Student: The target is methylated-DNA--protein-cysteine methyltransferase from unclassified Myxococcales, possibly just one domain of it.

Target sequence: MSSSRAAPEIWTVDRLGTALPLLISLDEEDAIVHISLGGRLAPLERFASRHRARLRVETRKTAARRQLVEYFAGRRRRFDLRVRLLGTPFQREAWRALVEIPYGETRSYAQQAERLGNIAASRAVGRANALNPVPIVVPCHRVIGHDGGLTGFGGGLPAKRWLLDLEDPQRSLFVTSPRIRAAGRVEAVAAG

Starting minibinder: MSYEERLQKAFIEAILELERIRQKTKDKEIRRELSKIIRKLMEIYFKLFPDGWDELEEAYRKR

Here is the predicted structure of the unmutated complex.
Amino acid sequence: MSSSRAAPEIWTVDRLGTALPLLISLDEEDAIVHISLGGRLAPLERFASRHRARLRVETRKTAARRQLVEYFAGRRRRFDLRVRLLGTPFQREAWRALVEIPYGETRSYAQQAERLGNIAASRAVGRANALNPVPIVVPCHRVIGHDGGLTGFGGGLPAKRWLLDLEDPQRSLFVTSPRIRAAGRVEAVAAG
Amino acid sequence: MSYEERLQKAFIEAILELERIRQKTKDKEIRRELSKIIRKLMEIYFKLFPDGWDELEEAYRKR
């Protein structure tokens, strides 16, 4: 089995010079499969190898490129993009729940675990979020510690802080619930 | 240490120092302005040091 086998999937890789550098990878149907924060090739190469994909570097005018450029410019708050989530069933469930968190809002790890039907799964949610292959579009940066602290290991903290500051530069550590100032009361809040 | 390495280290130190100050500051307007400055410093850092992502992330973890 030296040279002949089923042809590997081709992912096209586009480098964006946004304020945080990105490599975005699209499958053959133009769904986003990976975003490398920092524009780093090595994490993308490991991910592509794990999923038996080959990489072709190609700058194209895509909806993904346009919408991410608009997002970093502060002109876009929601994405209308197709995303293909490669992961375990639990990981995909956790990542889909992230998409529900609106721009400028945050949730705790416990809140996300509770949404998944298991309040005790906060650590597993944290691990799944750290492995999110499509950050920003799948907004893992919007999940933070209960006290407002940024927790985690690996490559997310500077970017996470940058993205949170972009989305809500007025964030206050004195608010115990989203969007409510310390002086206010949360009475019969209808929208959430 | 090369001048480039010293410049990179100086950027990292400036970013982390301002982050530390921001965390202790209660004035909302000062925090807002610090956030803008930190974001701009990080943007410039990545333009000057496109391979410097790991160094910045490691420095954040150490503090």

Tutor: All structures and binding effects described here come from computer prediction, not from measurement in a laboratory.

Student: What does R32H/W53Q do to the starting binder?

Tutor: Predicted binding is weaker, and the variant has no reliable pose. The binder's Trp53, in helix 3, lies against the target's Leu37, Gly38, Arg40 and Ala159 and hydrogen-bonds to the Gly155 backbone, while Arg32 in helix 2 only grazes the target's Gln170. Losing the broad ring is the likelier cause, though the substitutions are not separated. The starting design remains the baseline.

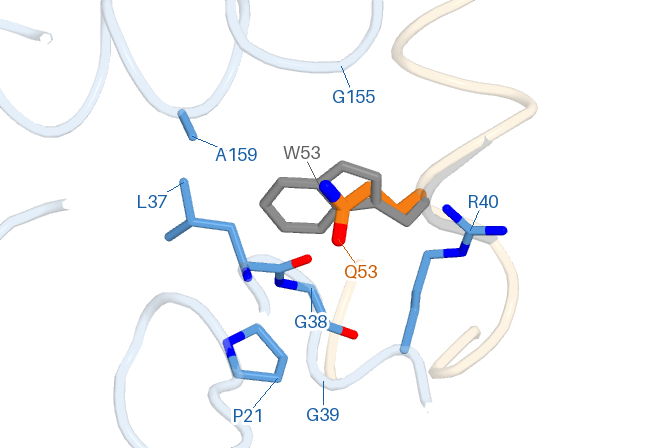
W53Q laid onto the earlier pose near the target's Leu37, Gly38, Arg40 and Ala159, with the old side chain gray, the new one orange and target residues blue. Each close-up shows one of several predicted models, with close polar atoms joined by dashes; the description keeps to bonds found in a majority of the models.

Student: What about Q23D/F46M?

Tutor: The modelled interaction gets weaker, again without a dependable pose. In the baseline, Gln23 of helix 1 just reaches the target's Arg161, and Phe46 of helix 2 rests on the target's Leu20 and Pro21. Flexible methionine may cover that nonpolar patch less well than a flat ring, but the aspartate could also contribute.

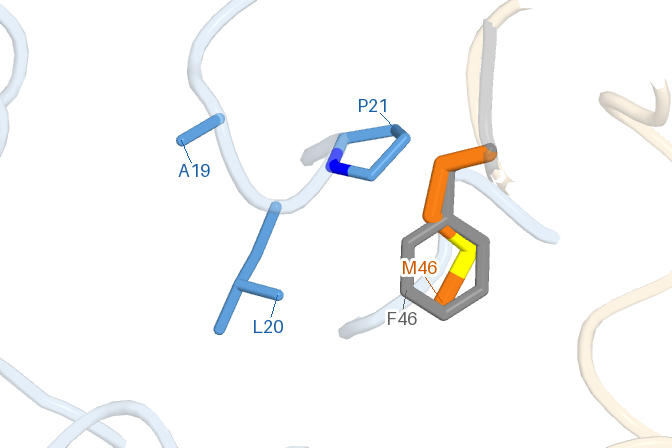
F46M laid onto the earlier pose beside the target's Ala19, Leu20 and Pro21.

Student: How does R22E/R39Y fare?

Tutor: It is predicted to weaken binding greatly, and the variant cannot be placed with confidence. The binder's Arg22, in helix 1, forms a salt bridge with the target's Asp165, despite the like charge of nearby Arg161. The binder's Arg39, in helix 2, lies along the target's Trp162 and Asp165, with hydrogen bonds involving the backbone. Both arginines thus engage Asp165, and glutamate would probably repel it.

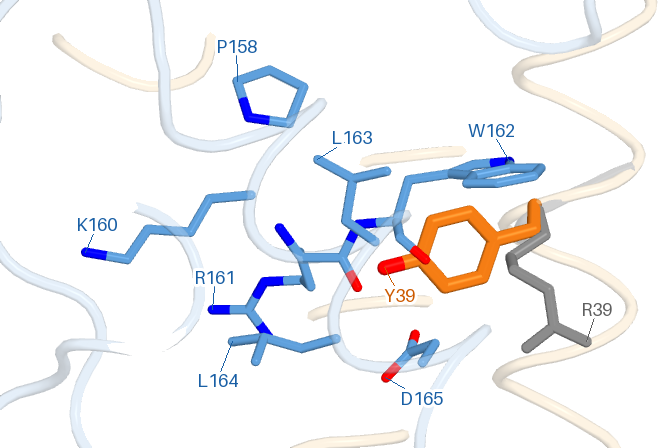
R39Y laid onto the earlier pose near the target's Arg161, Trp162 and Asp165.

Student: And E57H alone?

Tutor: Predicted binding is weaker. Glu57, in the binder's helix 3, sits against the target's Pro158. A histidine ring may fit there less easily, but with no trustworthy pose that is conjecture.

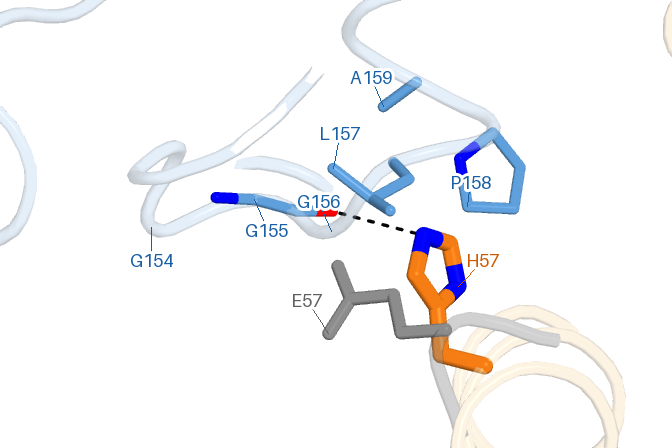
E57H near the target's Gly156, Leu157 and Pro158.

Student: What happens with Q23N/S35A?

Tutor: This pair is predicted to strengthen binding. Asn23 hydrogen-bonds to the target's Arg161, which glutamine only brushed, and Ala35 in helix 2 settles against the target's Asp165, which serine hardly reached. The shorter amide may be better positioned, and alanine generally favors a helix. Either could be responsible, and both enter the baseline.

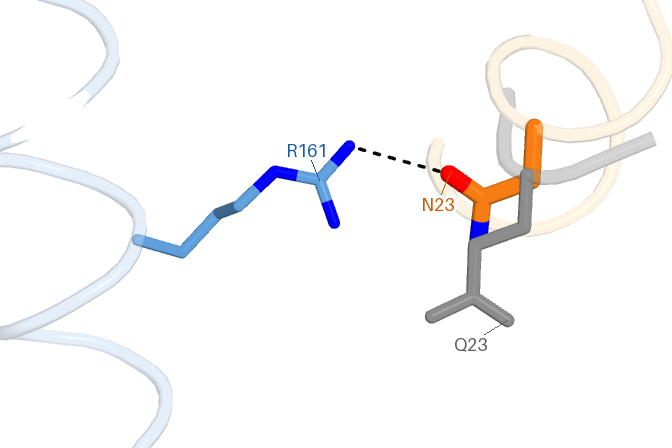
Q23N beside the target's Arg161.

Student: What does R22E/L56W do to that baseline?

Tutor: The modelled interaction gets much weaker, with no convincing pose. Glutamate again removes the salt bridge from the binder's Arg22 to the target's Asp165. Leu56 in helix 3 touches the target's Pro158, where tryptophan might be too bulky. Both rounds with R22E suggest that an acid is unwelcome here, though neither isolates it.

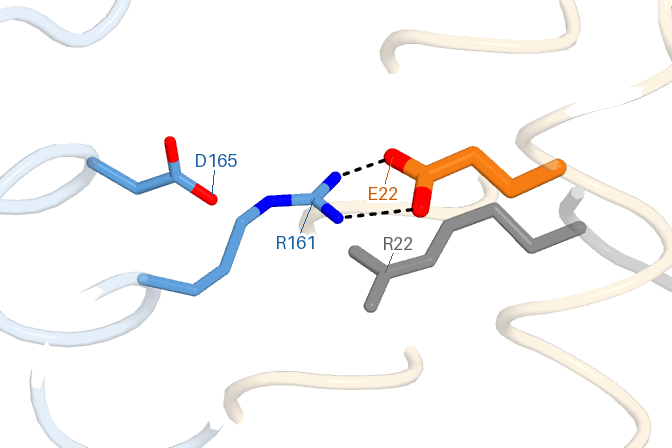
R22E near the target's Arg161 and Asp165.

Student: And F46S?

Tutor: Predicted binding is far weaker. Serine hydrogen-bonds to the backbone of the target's Ala19 and still touches Pro21, but it loses Leu20. The binder shifts: its Trp53 leaves the target's Leu37 and meets Pro158, and its Arg32 settles on the target's Gln170. The new contacts apparently cannot replace the ring's nonpolar surface.

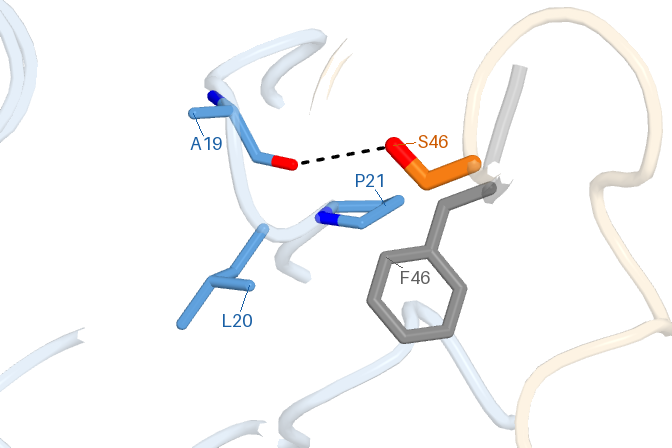
F46S beside the target's Ala19, Leu20 and Pro21.

Student: What comes of R39F?

Tutor: On its own, it is predicted to weaken binding sharply, leaving the pose uncertain. The baseline's Arg39 spans the target's Trp162, Asp165 and Leu166 and hydrogen-bonds to the Asp165 backbone. Arginine offers a long, flexible stem with a polar tip, and a rigid ring presumably cannot serve both purposes.

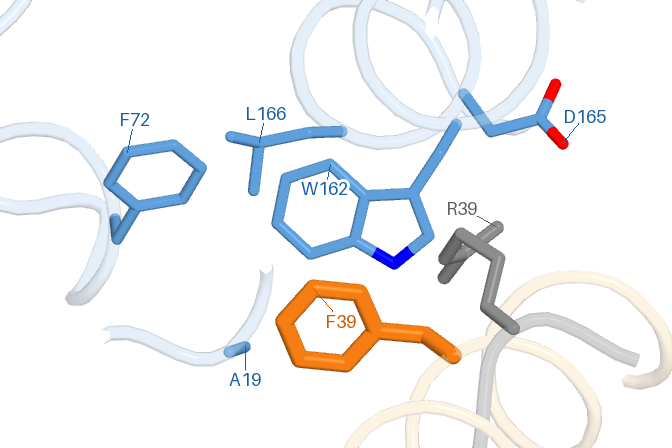
R39F near the target's Trp162, Asp165 and Leu166.

Student: How about F46Y?

Tutor: The modelled interaction gets much stronger. Tyrosine rests on the target's Leu20 and Pro21 just as phenylalanine does, so the contacts do not explain the gain. It keeps the ring that methionine and serine lack, and its hydroxyl may suit a partly exposed site. Tyr46 joins the baseline.

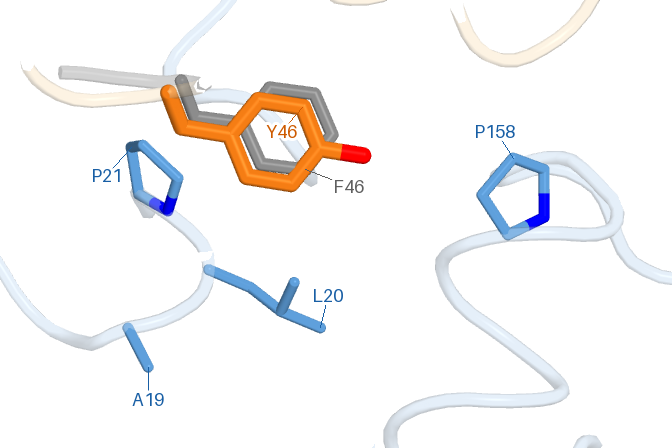
F46Y with the target's Ala19, Leu20, Pro21 and Pro158.

Student: What does E57L do?

Tutor: It is predicted to weaken binding. Leucine touches the target's Gly156 and Pro158, as glutamate does in the baseline. However, the binder's Trp53 loses its hydrogen bond to the target's Gly155, and the binder's Leu56 comes off Pro158. Replacing this glutamate may unsettle helix 3, which would fit the histidine result too.

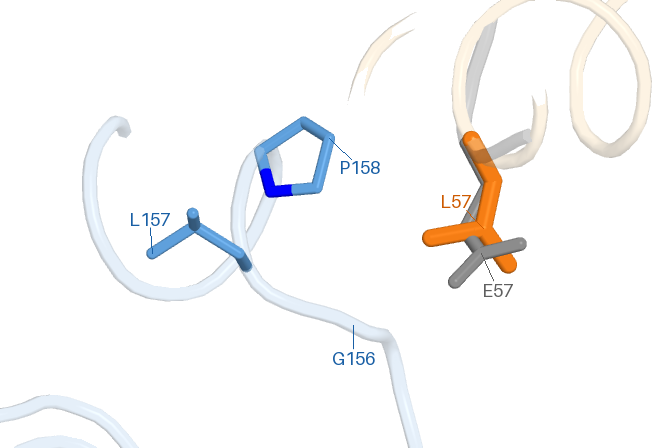
E57L near the target's Gly156, Leu157 and Pro158, with the old binder laid onto the new pose.

Student: And E29A/R39A?

Tutor: Predicted binding is much weaker. Position 29, in helix 2, has no lasting target contact either way. Ala39 keeps its contact and backbone hydrogen bond with the target's Trp162 but loses Asp165 and Leu166. The pose moves, bringing the binder's Arg31 onto the target's Ser172. Together with the aromatic replacements, this points to a need for arginine's reach and polar tip.

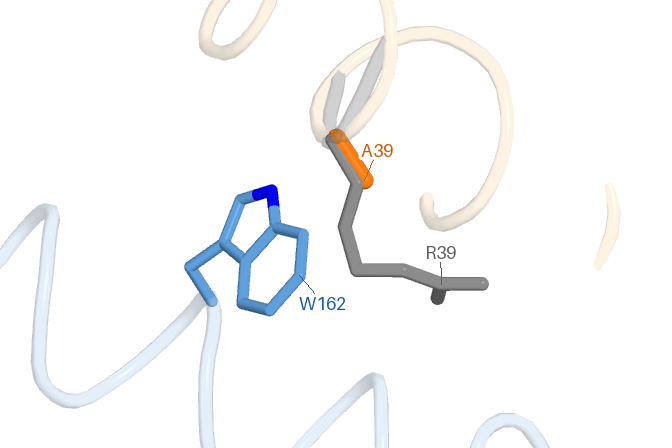
R39A beside the target's Trp162, with the old binder laid onto the new pose.

Student: What is the result of Y46S/W53Q?

Tutor: The modelled interaction gets far weaker, and no credible pose emerges. In the baseline, Tyr46 covers the target's Leu20 and Pro21, while Trp53 also reaches Leu20 alongside its other partners. Smaller polar side chains probably leave this whole surface poorly covered.

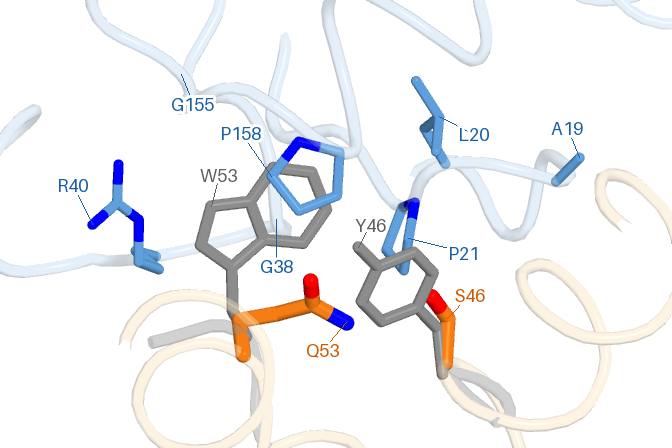
Y46S/W53Q laid onto the earlier pose near the target's Leu20, Pro21, Gly38 and Arg40.

Student: How does K28R/A35K turn out?

Tutor: Binding is predicted to be weaker. Position 28, in helix 2, makes no steady contact before or after. Lys35 still touches the target's Asp165 and adds a salt bridge to Asp168, and the binder's Arg22 gains contact with the target's Arg161. But the binder's Arg39 loses its hydrogen bond to the Asp165 backbone, and its Arg32 leaves the target's Pro169. The long lysine may disturb its neighbors more than its salt bridge repays.

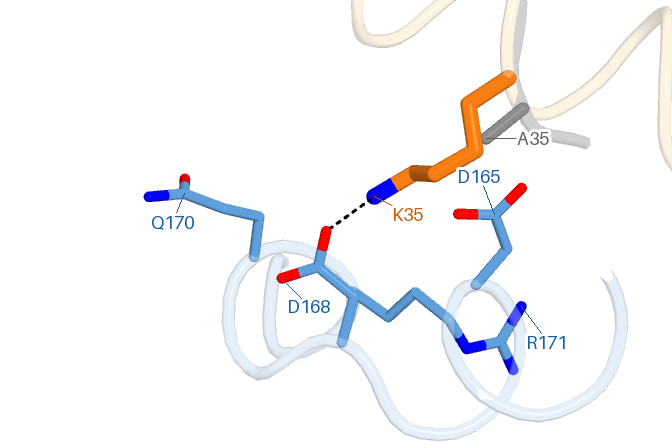
A35K near the target's Asp165, Asp168, Gln170 and Arg171.

Student: What about Y3E/R20K?

Tutor: Predicted binding is stronger. Both positions lie in helix 1, and neither holds a contact with the target before or after. The binder's Arg32 even loses its touch on the target's Pro169, so contacts offer no explanation. Glutamate near the start of a helix can stabilize it, but that is only a possibility here. Both substitutions are carried into the baseline.

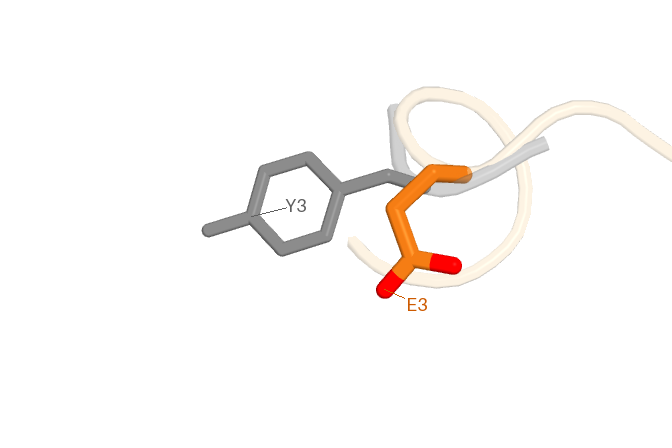
Y3E, with the old binder laid onto the new pose and no target residue close enough to draw.

Student: And R32K/E43N?

Tutor: This pair is predicted to weaken binding considerably. In the current baseline, Arg32 hydrogen-bonds to the target's Gln170 backbone and lies against Gln170 and Leu173. Lysine touches Pro169 and Gln170 but loses that bond and Leu173. Asn43, in helix 2, keeps glutamate's contact with the target's Ala19 and also touches and hydrogen-bonds to Trp162. The binder shifts, bringing its Ala35 onto Pro169. Arginine's broad tip may matter more than charge alone, though Asn43 could also drive the shift.

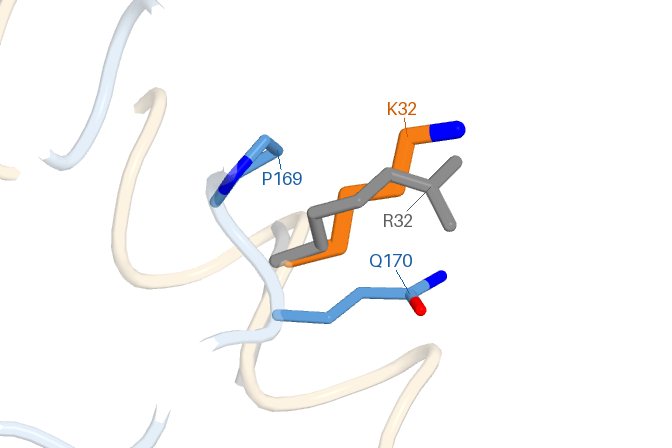
R32K near the target's Pro169 and Gln170, with the old binder laid onto the new pose.

Student: What does E4R/R22Y do?

Tutor: The modelled interaction gets much weaker. Position 4, in helix 1, has no stable target contact in either form. Tyr22 only skims the target's Arg161 and loses the salt bridge to Asp165. The binder's Ala35 also comes off Asp165, and its Arg39 off the target's Leu166. Every replacement of Arg22 removes that positive charge, so the bridge probably helps seat this region, although each comes with another substitution.

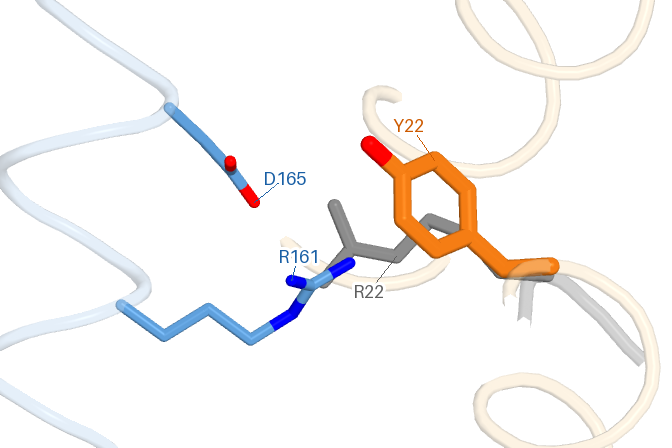
R22Y beside the target's Arg161 and Asp165.

Student: And W53H?

Tutor: Predicted binding is weaker. Histidine keeps the hydrogen bond to the target's Gly155 backbone and the contacts with Gly38 and Arg40, but it no longer reaches Leu20, Leu37 or Ala159. As the glutamine variants also suggest, tryptophan's wide nonpolar face seems to count, beyond its hydrogen bond.

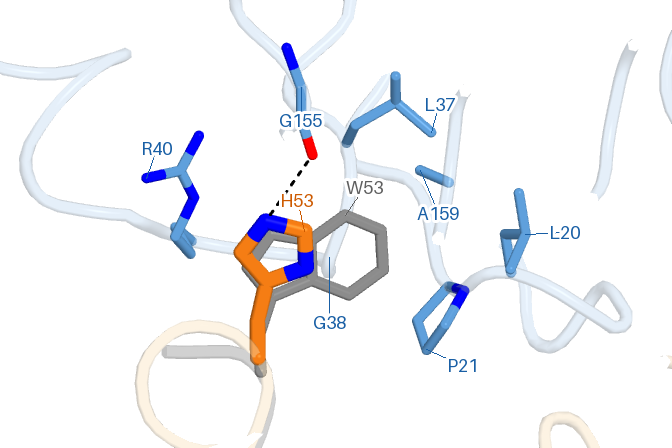
W53H among the target's Leu20, Leu37, Gly38, Arg40, Gly155 and Ala159.

Student: Which design comes out best overall?

Tutor: The one carrying Y3E/R20K/Q23N/S35A/F46Y. Its predicted binding is far stronger than the starting design's, and its interface is modelled with confidence.

Final sequence: MSEEERLQKAFIEAILELEKIRNKTKDKEIRRELAKIIRKLMEIYYKLFPDGWDELEEAYRKR

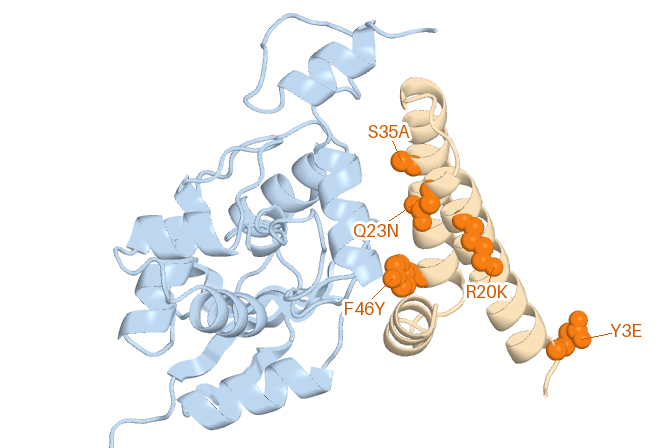
The final complex, with the target pale blue, the binder pale orange and side chains that differ from the start as orange spheres.

Student: So what does this target want from a binder?

Tutor: The predictions favor large aromatic side chains over the target's Leu20 region: tyrosine at binder position 46, which also covers Pro21, and tryptophan at 53, reaching Leu37 and Ala159. Around the target's Trp162 and Asp165, they favor arginine at binder position 39 and, on evidence from paired substitutions, at 22. Arginine also seems preferred at 32, facing the target's Gln170. The binder's Asn23 and Ala35 are favored as a pair, and Glu57 does better than histidine or leucine beside the target's Pro158.

The best model also has salt bridges from the binder's Glu19 and Asp54 to the target's Arg161 and Arg40, respectively, and the binder's Met42, Leu56 and Tyr60 around Pro158, though no round tests these individually.

The predictions argue against shrinking the aromatic residues, replacing the arginines that face Asp165, or gaining a new hydrogen bond or salt bridge at the cost of the contacts around it.